A single acidic side chain, an aspartate, sets this site apart: around it lie amides, histidines, a lysine and a broad spread of apolar and aromatic surface. The target is a MarR-family winged helix-turn-helix transcriptional regulator from Lactobacillaceae, a class of proteins that bind DNA. The binder is a nanobody of 115 residues. Nothing here has been tested at the bench; the structures and the effects on binding are all a model's predictions.

Target sequence: MYFQISKYLGAIYRKSKIEINQQIQDLGVRATQGDLILFINDNPGLTQKQISKMMVLDASLVGRDIQKLIDNAYVIRHSTVQGYRTNSIFLTDKGVKLAHTLQAIIESWWYNCLSQDKSVDEPALAVQLANLYHNVIDLKP

Starting nanobody: EVQLVESGGGLVQTGDSLRLSCAASGSIFALYSLAWFRQAPGKQRELVARVNTFGITEYADFAKVRFTISRDTAKQTVYLQMSSLRPEDTAVYYCAVGISYDRYWGQGTQVTVSS

Backbone model:
């Protein structure tokens, strides 16, 4: 059973990225950069190290993609701001608008995927995945 | 189907404290960042505070010192603790899903701060 979880989770993820990339190619970002934009929108004020840890992504990859998003004016890095940590990462207004567009595309993809099988309890599936994610992530207080 | 229910508003005096509560459905509470917004008469709604599912917070500048947002996982509730209230804090306070173009709002709870 456990191998089947790995097999299907991996395939579904890869298929989603392929199809989302096709839909967003005219926006000038890749699906993985889109994931960063959406994550920052939900978790503003984190450092690159925190983002890398929470998204389970390679730190060098995160650093390069954040820099590209800064260069394209979607992301801003604050070195020192009252009440913020040094090198805190935020979306610009342009980045927030892009995040809304990307979220609509990803929501539509999952809606079309899941609506074909009414036996899936969609809220329960999402909560189970979130709980599993929190169990496997080692975040220090 | 998003369910957000605010409570805890009322009439208070300058300097008083209030705690607002936002009860969220289990899937909403587990999956989404939640936020408090407020709308004073004749003004646009503005962010007060946001908290993600890890408990990481963001505050508007006016709220950073006097307000605290928190999560209670056992009660599936987000709180806004307001201290040192001023008349300019008078507004309807709304709980909302803190991300998404499909942002959903509760019905709001009135906070009135008298001089």
């Amino acid at each position: 059973m456990y191998f089947q979880i790995s097999k299907y989770l991996g395939a579904i993820y890869r298929k989603s990225k392929i199809e989302i990339n096709q839909q967003i190619q005219d926006l000038g970002v890749r699906a993985t950069q889109g994931d960063l934009i959406l994550f920052i929108n939900d978790n503003p004020g984190l450092t690159q190290k925190q983002i890398s840890k929470m998204m389970v992504l390679d730190a060098s990859l995160v650093g390069r993609d954040i820099q590209k998003l800064i260069d394209n004016a979607y992301v801003i890095r604050h070195s020192t701001v009252q009440g913020y940590r040094t090198n805190s990462i935020f979306l610009t207004d342009k980045g927030v608008k892009l995040a809304h567009t990307l979220q609509a595309i990803i929501e539509s993809w999952w809606y079309n995927c899941l609506s074909q099988d009414k036996s899936v309890d969609e809220p329960a599936l999402a909560v189970q995945l979130a709980n599993l994610y929190h169990n496997v992530i080692d975040l220090k207080p | 189907e998003v369910q957000l229910v605010e409570s805890g508003g009322g009439l208070v005096q300058t300097g008083d404290s209030l705690r607002l509560s936002c009860a969220a459905s289990g899937s909403i509470f587990a999956l989404y960042s939640l936020a408090w917004f407020r709308q004073a008469p004749g003004k646009q709604r503005e962010l007060v505070a946001r908290v993600n599912t890890f408990g990481i917070t963001e505050y508007a500048d006016f709220a950073k010192v006097r307000f605290t947002i928190s999560r209670d996982t056992a009660k599936q509730t987000v709180y806004l603790q307001m201290s040192s209230l001023r008349p300019e804090d008078t507004a309807v306070y709304y709980c909302a899903v803190g991300i998404s173009y499909d942002r959903y709002w509760g019905q709001g709870t009135q906070v009135t701060v008298s001089s």

Numbering runs sequentially along each chain, so it does not follow the usual antibody schemes. The aspartate is Asp42, on a helix beside Asn41 and followed by a loop with Asn43, Pro44 and Leu46. Farther along the site are helical Ala126, Val127, Tyr133 and His134, then a loop with Ile137, Leu139, Lys140 and Pro141. Each candidate below is compared with the baseline, the best design so far.

## Glu58 to Ser with Ile99 to Val

The first candidate changes Glu58 in the binder's CDR2 and Ile99 in its CDR3. The starting design has no reliable modelled pose, so the old contacts are unknown. The pair is computed to be favorable, and both substitutions enter the baseline. Ser58 now lightly touches the target's Pro44, while Val99 sits against Asn41. Losing a negative charge next to an apolar proline may help, but the two effects cannot be separated.

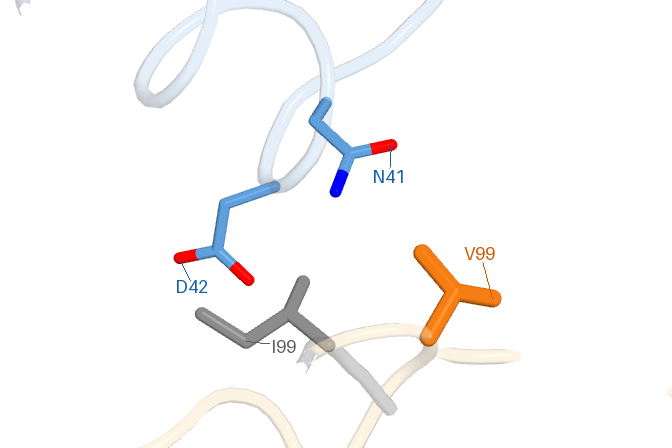
Ile99 to Val in the binder, old side chain in gray and new in orange, with target residues Asn41 and Asp42 in blue. These views use one predicted model apiece and draw its polar contacts as dashes; only those that persist from model to model count as bonds in the text.

## Leu31 to Phe with Asp102 to Asn

Leu31, in CDR1, rests on the target's Ala126 and Val127. Asp102, in CDR3, has no steady contact with the target. By the score this candidate is inferior by a wide margin, and the baseline stands. The model gives no trustworthy pose for it, so the contacts do not explain the loss, nor do they show which substitution matters.

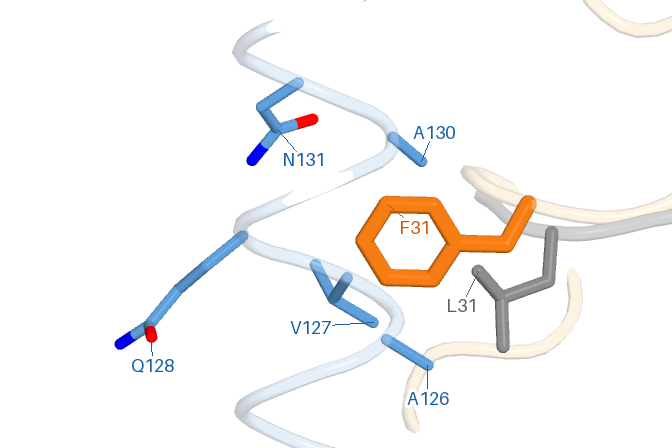
Leu31 to Phe, laid onto the earlier design's pose, with target residues Ala126, Val127, Gln128, Ala130 and Asn131.

## Ile56 to Phe

Ile56 in CDR2 packs against Leu46 and Met54 of the target. Replacing it with Phe is computed to be favorable, and Phe56 joins the baseline. The new side chain meets Leu46, Gln50, Leu139, Lys140 and Pro141. The larger aromatic ring probably covers more of this mostly apolar surface.

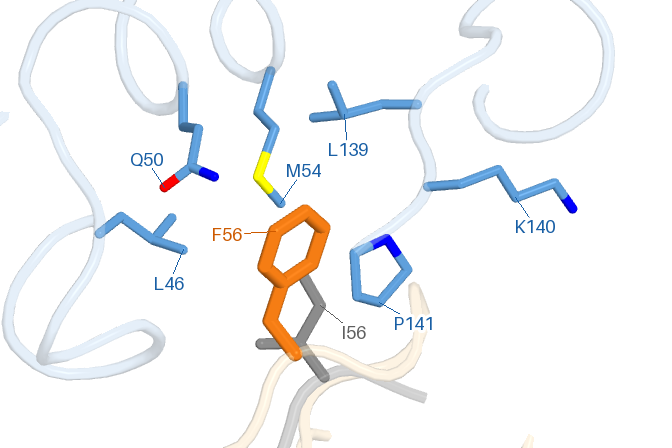
Ile56 to Phe, with target residues Leu46, Gln50, Met54, Leu139, Lys140 and Pro141.

## Ser33 to Thr

Ser33 in CDR1 hydrogen-bonds to both the backbone and the side chain of the target's Asp42. Thr at this position scores level with the baseline, which keeps Ser. Thr33 holds the side-chain bond but not the backbone one. Both residues carry a hydroxyl, which may be why so little changes.

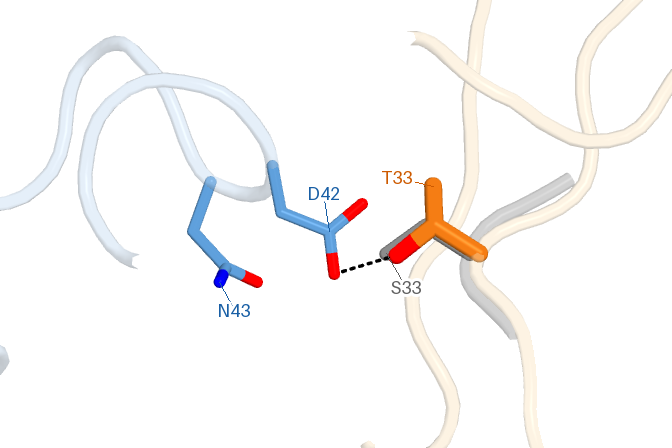
Ser33 to Thr, with target residues Asp42 and Asn43.

## Phe54 to Asp

Phe54 of CDR2 is buried among the target's Met54, Tyr133, His134, Ile137 and Leu139. The substitution to Asp is computed to be strongly unfavorable and is dropped. No dependable pose remains from which to read new contacts. A small, charged side chain is likely a poor match for surroundings this apolar and aromatic.

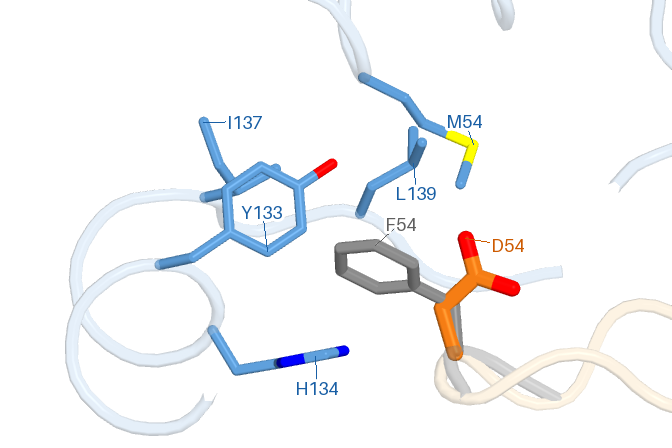
Phe54 to Asp, laid onto the earlier design's pose, with target residues Met54, Tyr133, His134, Ile137 and Leu139.

## Arg50 to Thr

Arg50, in CDR2, hydrogen-bonds to the backbone of the target's Asn41 and packs against Pro44. With Thr in its place, the candidate is superior by the score, and Thr50 is carried forward. Thr50 keeps Pro44 but gives up the bond to Asn41. Elsewhere, the binder's Val99 gains contact with Pro44, and the backbone of its Ser100 bonds to the target's His100. The smaller side chain may leave CDR3 room to settle closer.

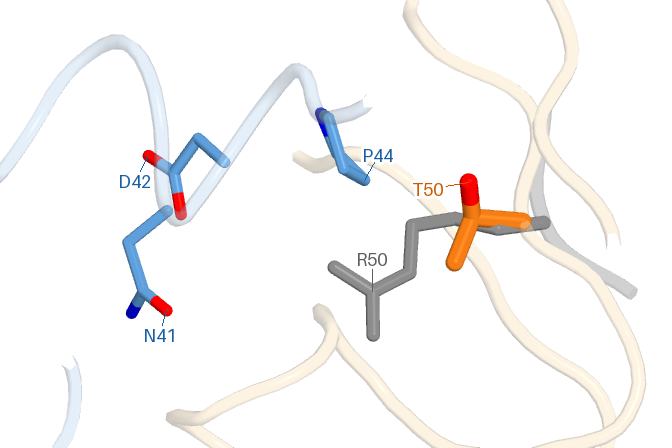
Arg50 to Thr, with target residues Asn41, Asp42 and Pro44.

## Phe56 to Trp

Phe56 now lies against Leu46, Gln50, Met54, Leu139, Lys140 and Pro141 of the target. Trp proves far inferior by the score, so Phe56 stays. Trp56 retains Leu46, Gln50, Met54 and Pro141 but loses Leu139 and Lys140. The bulkier ring system may simply be too large to fit as Phe does.

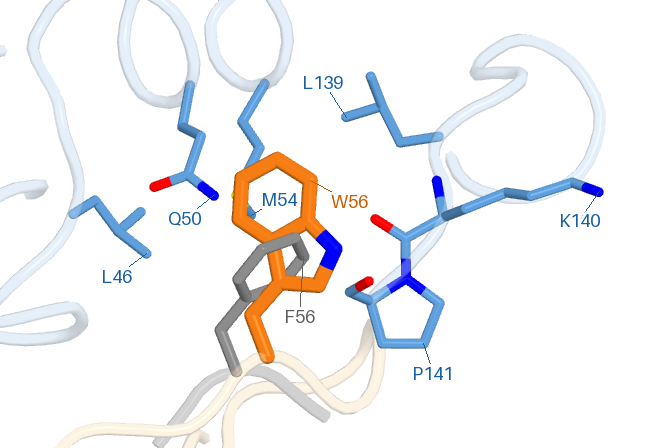
Phe56 to Trp, with target residues Leu46, Gln50, Met54, Leu139, Lys140 and Pro141.

## Thr53 to Ile with Tyr101 to Ser

In CDR2, Thr53 hydrogen-bonds to the target's His134; in CDR3, Tyr101 packs on Gln103. Changing both is computed to be highly unfavorable, and neither substitution is kept. The pose is no longer reliable. Ile cannot replace the hydrogen bond and Ser lacks the aromatic ring, so either loss could contribute.

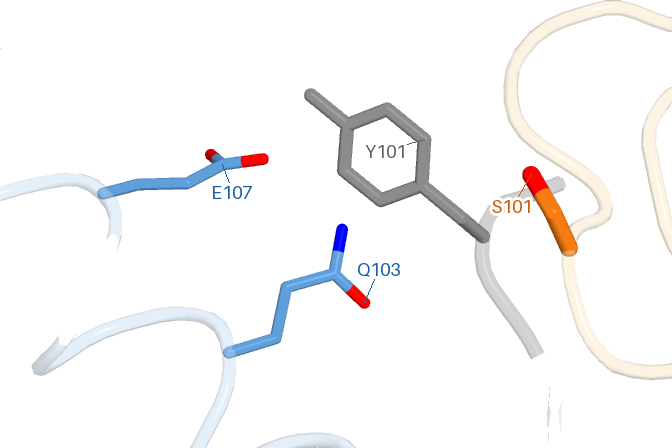
Tyr101 to Ser, with target residues Gln103 and Glu107.

## Ser27 to Trp, Ala30 to Ile, Gly98 to Pro and Ser100 to His

Two of these substitutions fall in CDR1, where Ser27 grazes the target's Pro123 and Val127 and Ala30 packs on Val127. The other two are in CDR3: Gly98 has no steady contact, while Ser100 bonds to Asn41 and, through its backbone, to the target's His100. Together they are superior by the score, and all four enter the baseline. Trp27 packs on Pro123 and Ile30 on Val127. The binder's His100 only brushes Gln103 and Glu107, Val99 trades Pro44 for a backbone bond to Gln103, and Pro98 still touches nothing steadily. More apolar surface in CDR1 is a plausible source of the gain, though no single change can be credited.

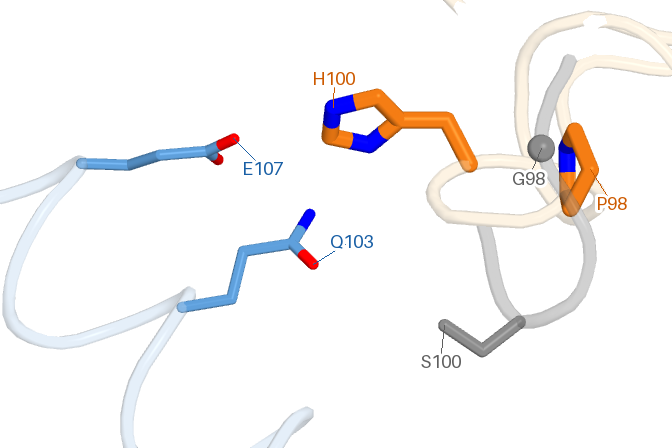
Ser100 to His and Gly98 to Pro, the old binder laid onto the new pose, with target residues Gln103 and Glu107.

## Phe56 to Ile, Ser58 to Glu, Asp102 to Glu and Arg103 to Gln

Phe56 still covers its six target residues, from Leu46 to Pro141, and Ser58 packs on Pro44. Asp102 and Arg103, both in CDR3, make no steady contact. The combination is computed to be severely unfavorable, leaving the baseline unchanged. Ile56 reaches only Leu46. Glu58 forms a salt bridge with the target's Arg85 and packs on Phe90, while positions 102 and 103 remain idle. The new salt bridge evidently does not make up for the rest, perhaps because so much apolar contact is gone.

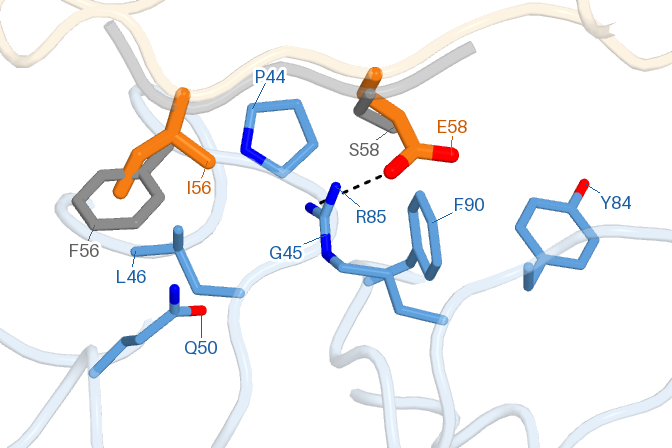
Phe56 to Ile and Ser58 to Glu, with target residues Pro44, Gly45, Leu46, Gln50, Tyr84, Arg85 and Phe90.

## Phe56 to Trp, on the newer baseline

The same substitution is tried again now that CDR1 and CDR3 have changed, with Phe56 making the same six contacts. Once more Trp is inferior by a large margin, and Phe56 remains. Trp56 keeps Leu46, Gln50 and Met54 but misses Leu139, Lys140 and Pro141, and neighboring Phe54 loses Leu139 as well. Excess size is again the likeliest reason.

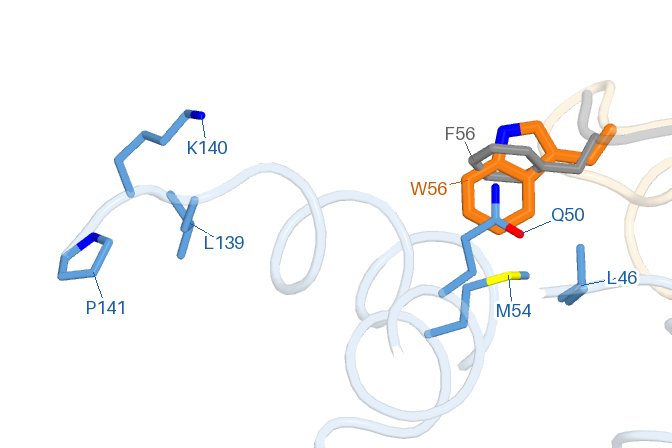
Phe56 to Trp, with target residues Leu46, Gln50, Met54, Leu139, Lys140 and Pro141.

## Ile30 to Leu, Leu31 to Ile, Ser58 to Gln and Val99 to Arg

Before the change, Ile30 packs on the target's Val127, Leu31 on Ala126 and Val127, and Ser58 on Pro44. Val99 packs on Asp42 and makes a backbone bond to Gln103. This candidate falls far below the baseline by the score, and none of it is retained. Leu30 keeps Val127, Ile31 keeps only Ala126, and Gln58 spreads over Pro44, Gly45 and Phe90. Arg99 bonds to and packs on Asn41, and the binder's His100 and Tyr101 gain Gln103, but Ser33 loses its side-chain bond to Asp42. With four changes at once, the contacts do not single out a cause.

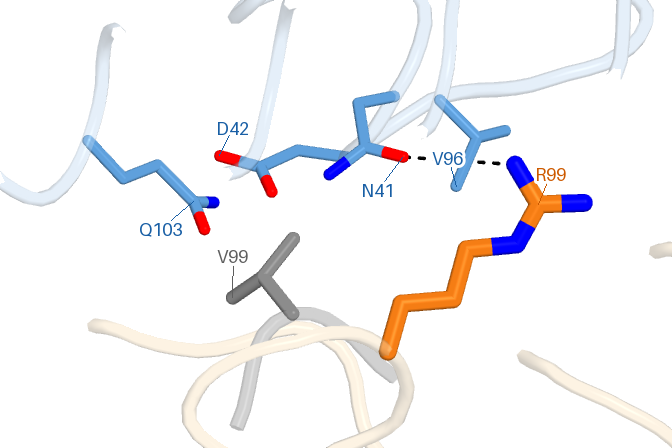
Val99 to Arg, with target residues Asn41, Asp42, Val96 and Gln103.

## Phe56 to Ile

This candidate tests Ile56 alone, against a Phe56 that still has all six contacts. It is computed to be strongly unfavorable, and Phe56 is kept. Only Leu46 remains in reach, probably because the smaller side chain cannot cover the same surface.

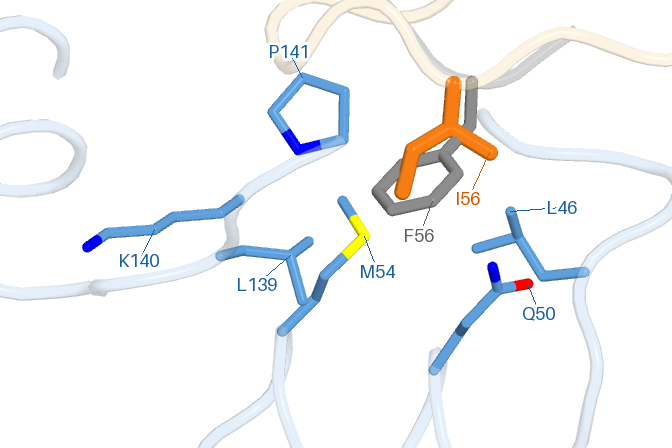
Phe56 to Ile, with target residues Leu46, Gln50, Met54, Leu139, Lys140 and Pro141.

## Ser58 to Met with His100 to Ser

Ser58 packs on the target's Pro44, and the binder's His100 lightly touches Gln103 and Glu107. The paired change is superior by the score, so Met58 and Ser100 move into the baseline. Met58 holds Pro44 and adds Phe90, whereas Ser100 has no steady contact. A longer, apolar side chain suits those two neighbors, although the share owed to Ser100 is unknown.

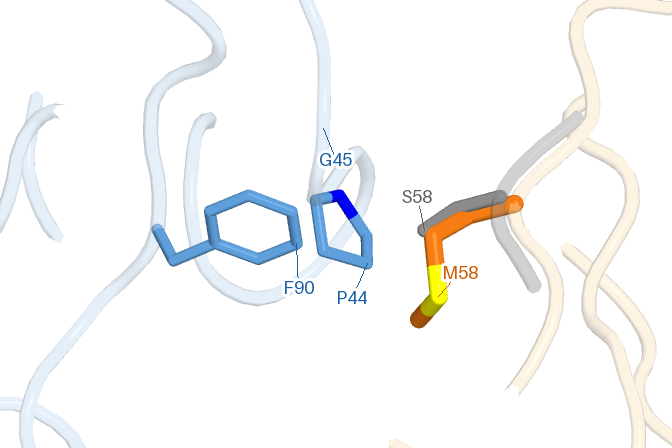
Ser58 to Met, with target residues Pro44, Gly45 and Phe90.

## Leu31 to Phe with Gly55 to Ser

Leu31 packs on Ala126 and Val127, and Gly55, in CDR2, just reaches Pro141. Together the substitutions are computed to be very unfavorable, and both are discarded. Phe31 adds Ala130 to its contacts, but Ser55 has none that last. Ser33 loses its side-chain bond to Asp42, Phe54 loses Leu139 and Phe56 loses Lys140. The larger ring may disturb its surroundings, but this pair cannot prove it.

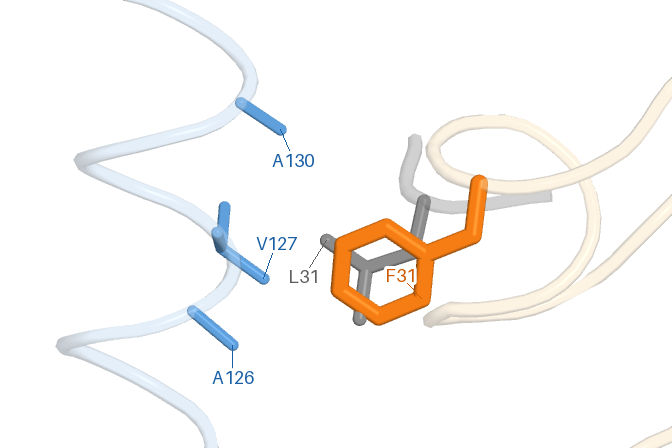
Leu31 to Phe, with target residues Ala126, Val127 and Ala130.

## Leu31 to Phe

Here the CDR1 change stands alone, replacing the Leu31 that packs on Ala126 and Val127. It is still far inferior by the score, and Leu31 stays. Phe31 again gains Ala130, yet Ser33 loses its side-chain bond to Asp42 and Val99 its backbone bond to Gln103. The ring's extra bulk probably costs more nearby than it adds.

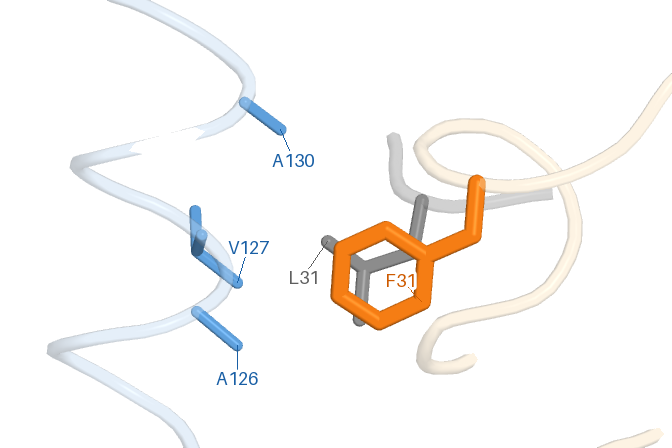
Leu31 to Phe, with target residues Ala126, Val127 and Ala130.

## Ser33 to Thr, on the newer baseline

Ser33 still bonds to both the backbone and the side chain of Asp42. This time Thr is computed to be unfavorable, a plain loss rather than a large one, and Ser33 is retained. Thr33 keeps the backbone bond only, while Tyr101 gains Ala104 and Glu107. The added methyl group may fit less easily in this version of the interface.

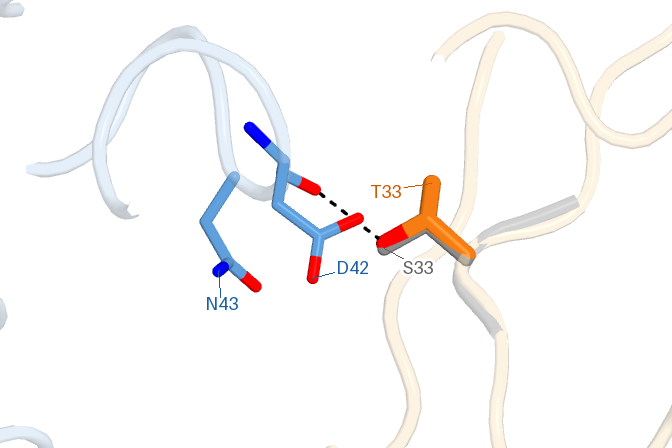
Ser33 to Thr, with target residues Asp42 and Asn43.

## Ser33 to Thr with Asn52 to Trp

Alongside Ser33 and its two bonds to Asp42, this candidate alters Asn52 in CDR2, which hydrogen-bonds to the target's Asn43. The double change is inferior by a very wide margin, and the baseline is untouched. No reliable pose survives. Trp is much larger than Asn, which may be the main problem, since Thr33 alone costs less.

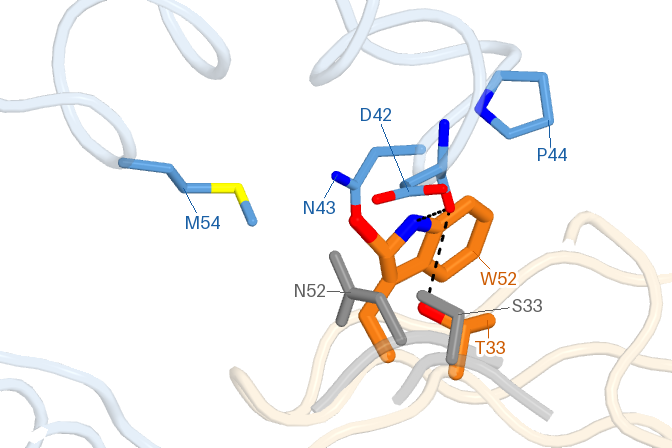
Asn52 to Trp and Ser33 to Thr, with target residues Asp42, Asn43, Pro44 and Met54.

## The best design and what the target wants

The best design is the baseline that gained Met58 and Ser100. It is predicted to be far better than the start, with a confident modelled interface.

Final nanobody: EVQLVESGGGLVQTGDSLRLSCAASGWIFILYSLAWFRQAPGKQRELVATVNTFGFTMYADFAKVRFTISRDTAKQTVYLQMSSLRPEDTAVYYCAVPVSYDRYWGQGTQVTVSS

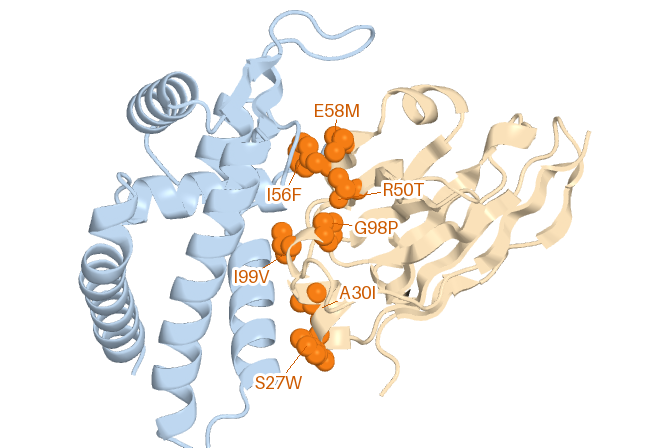
The whole final complex, target in pale blue and binder in pale orange, with the side chains that differ from the start as orange spheres.

The predictions favor a binder that fills the apolar surface with CDR2 and anchors its edges with small polar groups. Position 56 is the clearest case: Phe beats both the smaller Ile and the larger Trp. Position 54 also wants an aromatic side chain, and Asp there is heavily penalized. Position 31 favors Leu over Phe, even though Phe touches more of the target.

Near Asp42, Ser33 is the safe choice, since Thr ranges from neutral to worse. Thr serves better than Arg at position 50, against Pro44. Position 58 appears to favor an apolar side chain such as Met, facing Pro44 and Phe90; Glu and Gln appear there only in losing combinations, so their own effects are unsettled.

Other lessons are looser. Trp27 and Ile30 add apolar contact with Pro123 and Val127, but they arrived together with other changes. Thr53, Tyr101 and Asn52 hold polar or aromatic contacts worth keeping, though each was replaced only in company. Overall, the model advises against putting charge into the apolar pocket, oversizing a side chain that already fits, or judging a substitution by its number of contacts alone.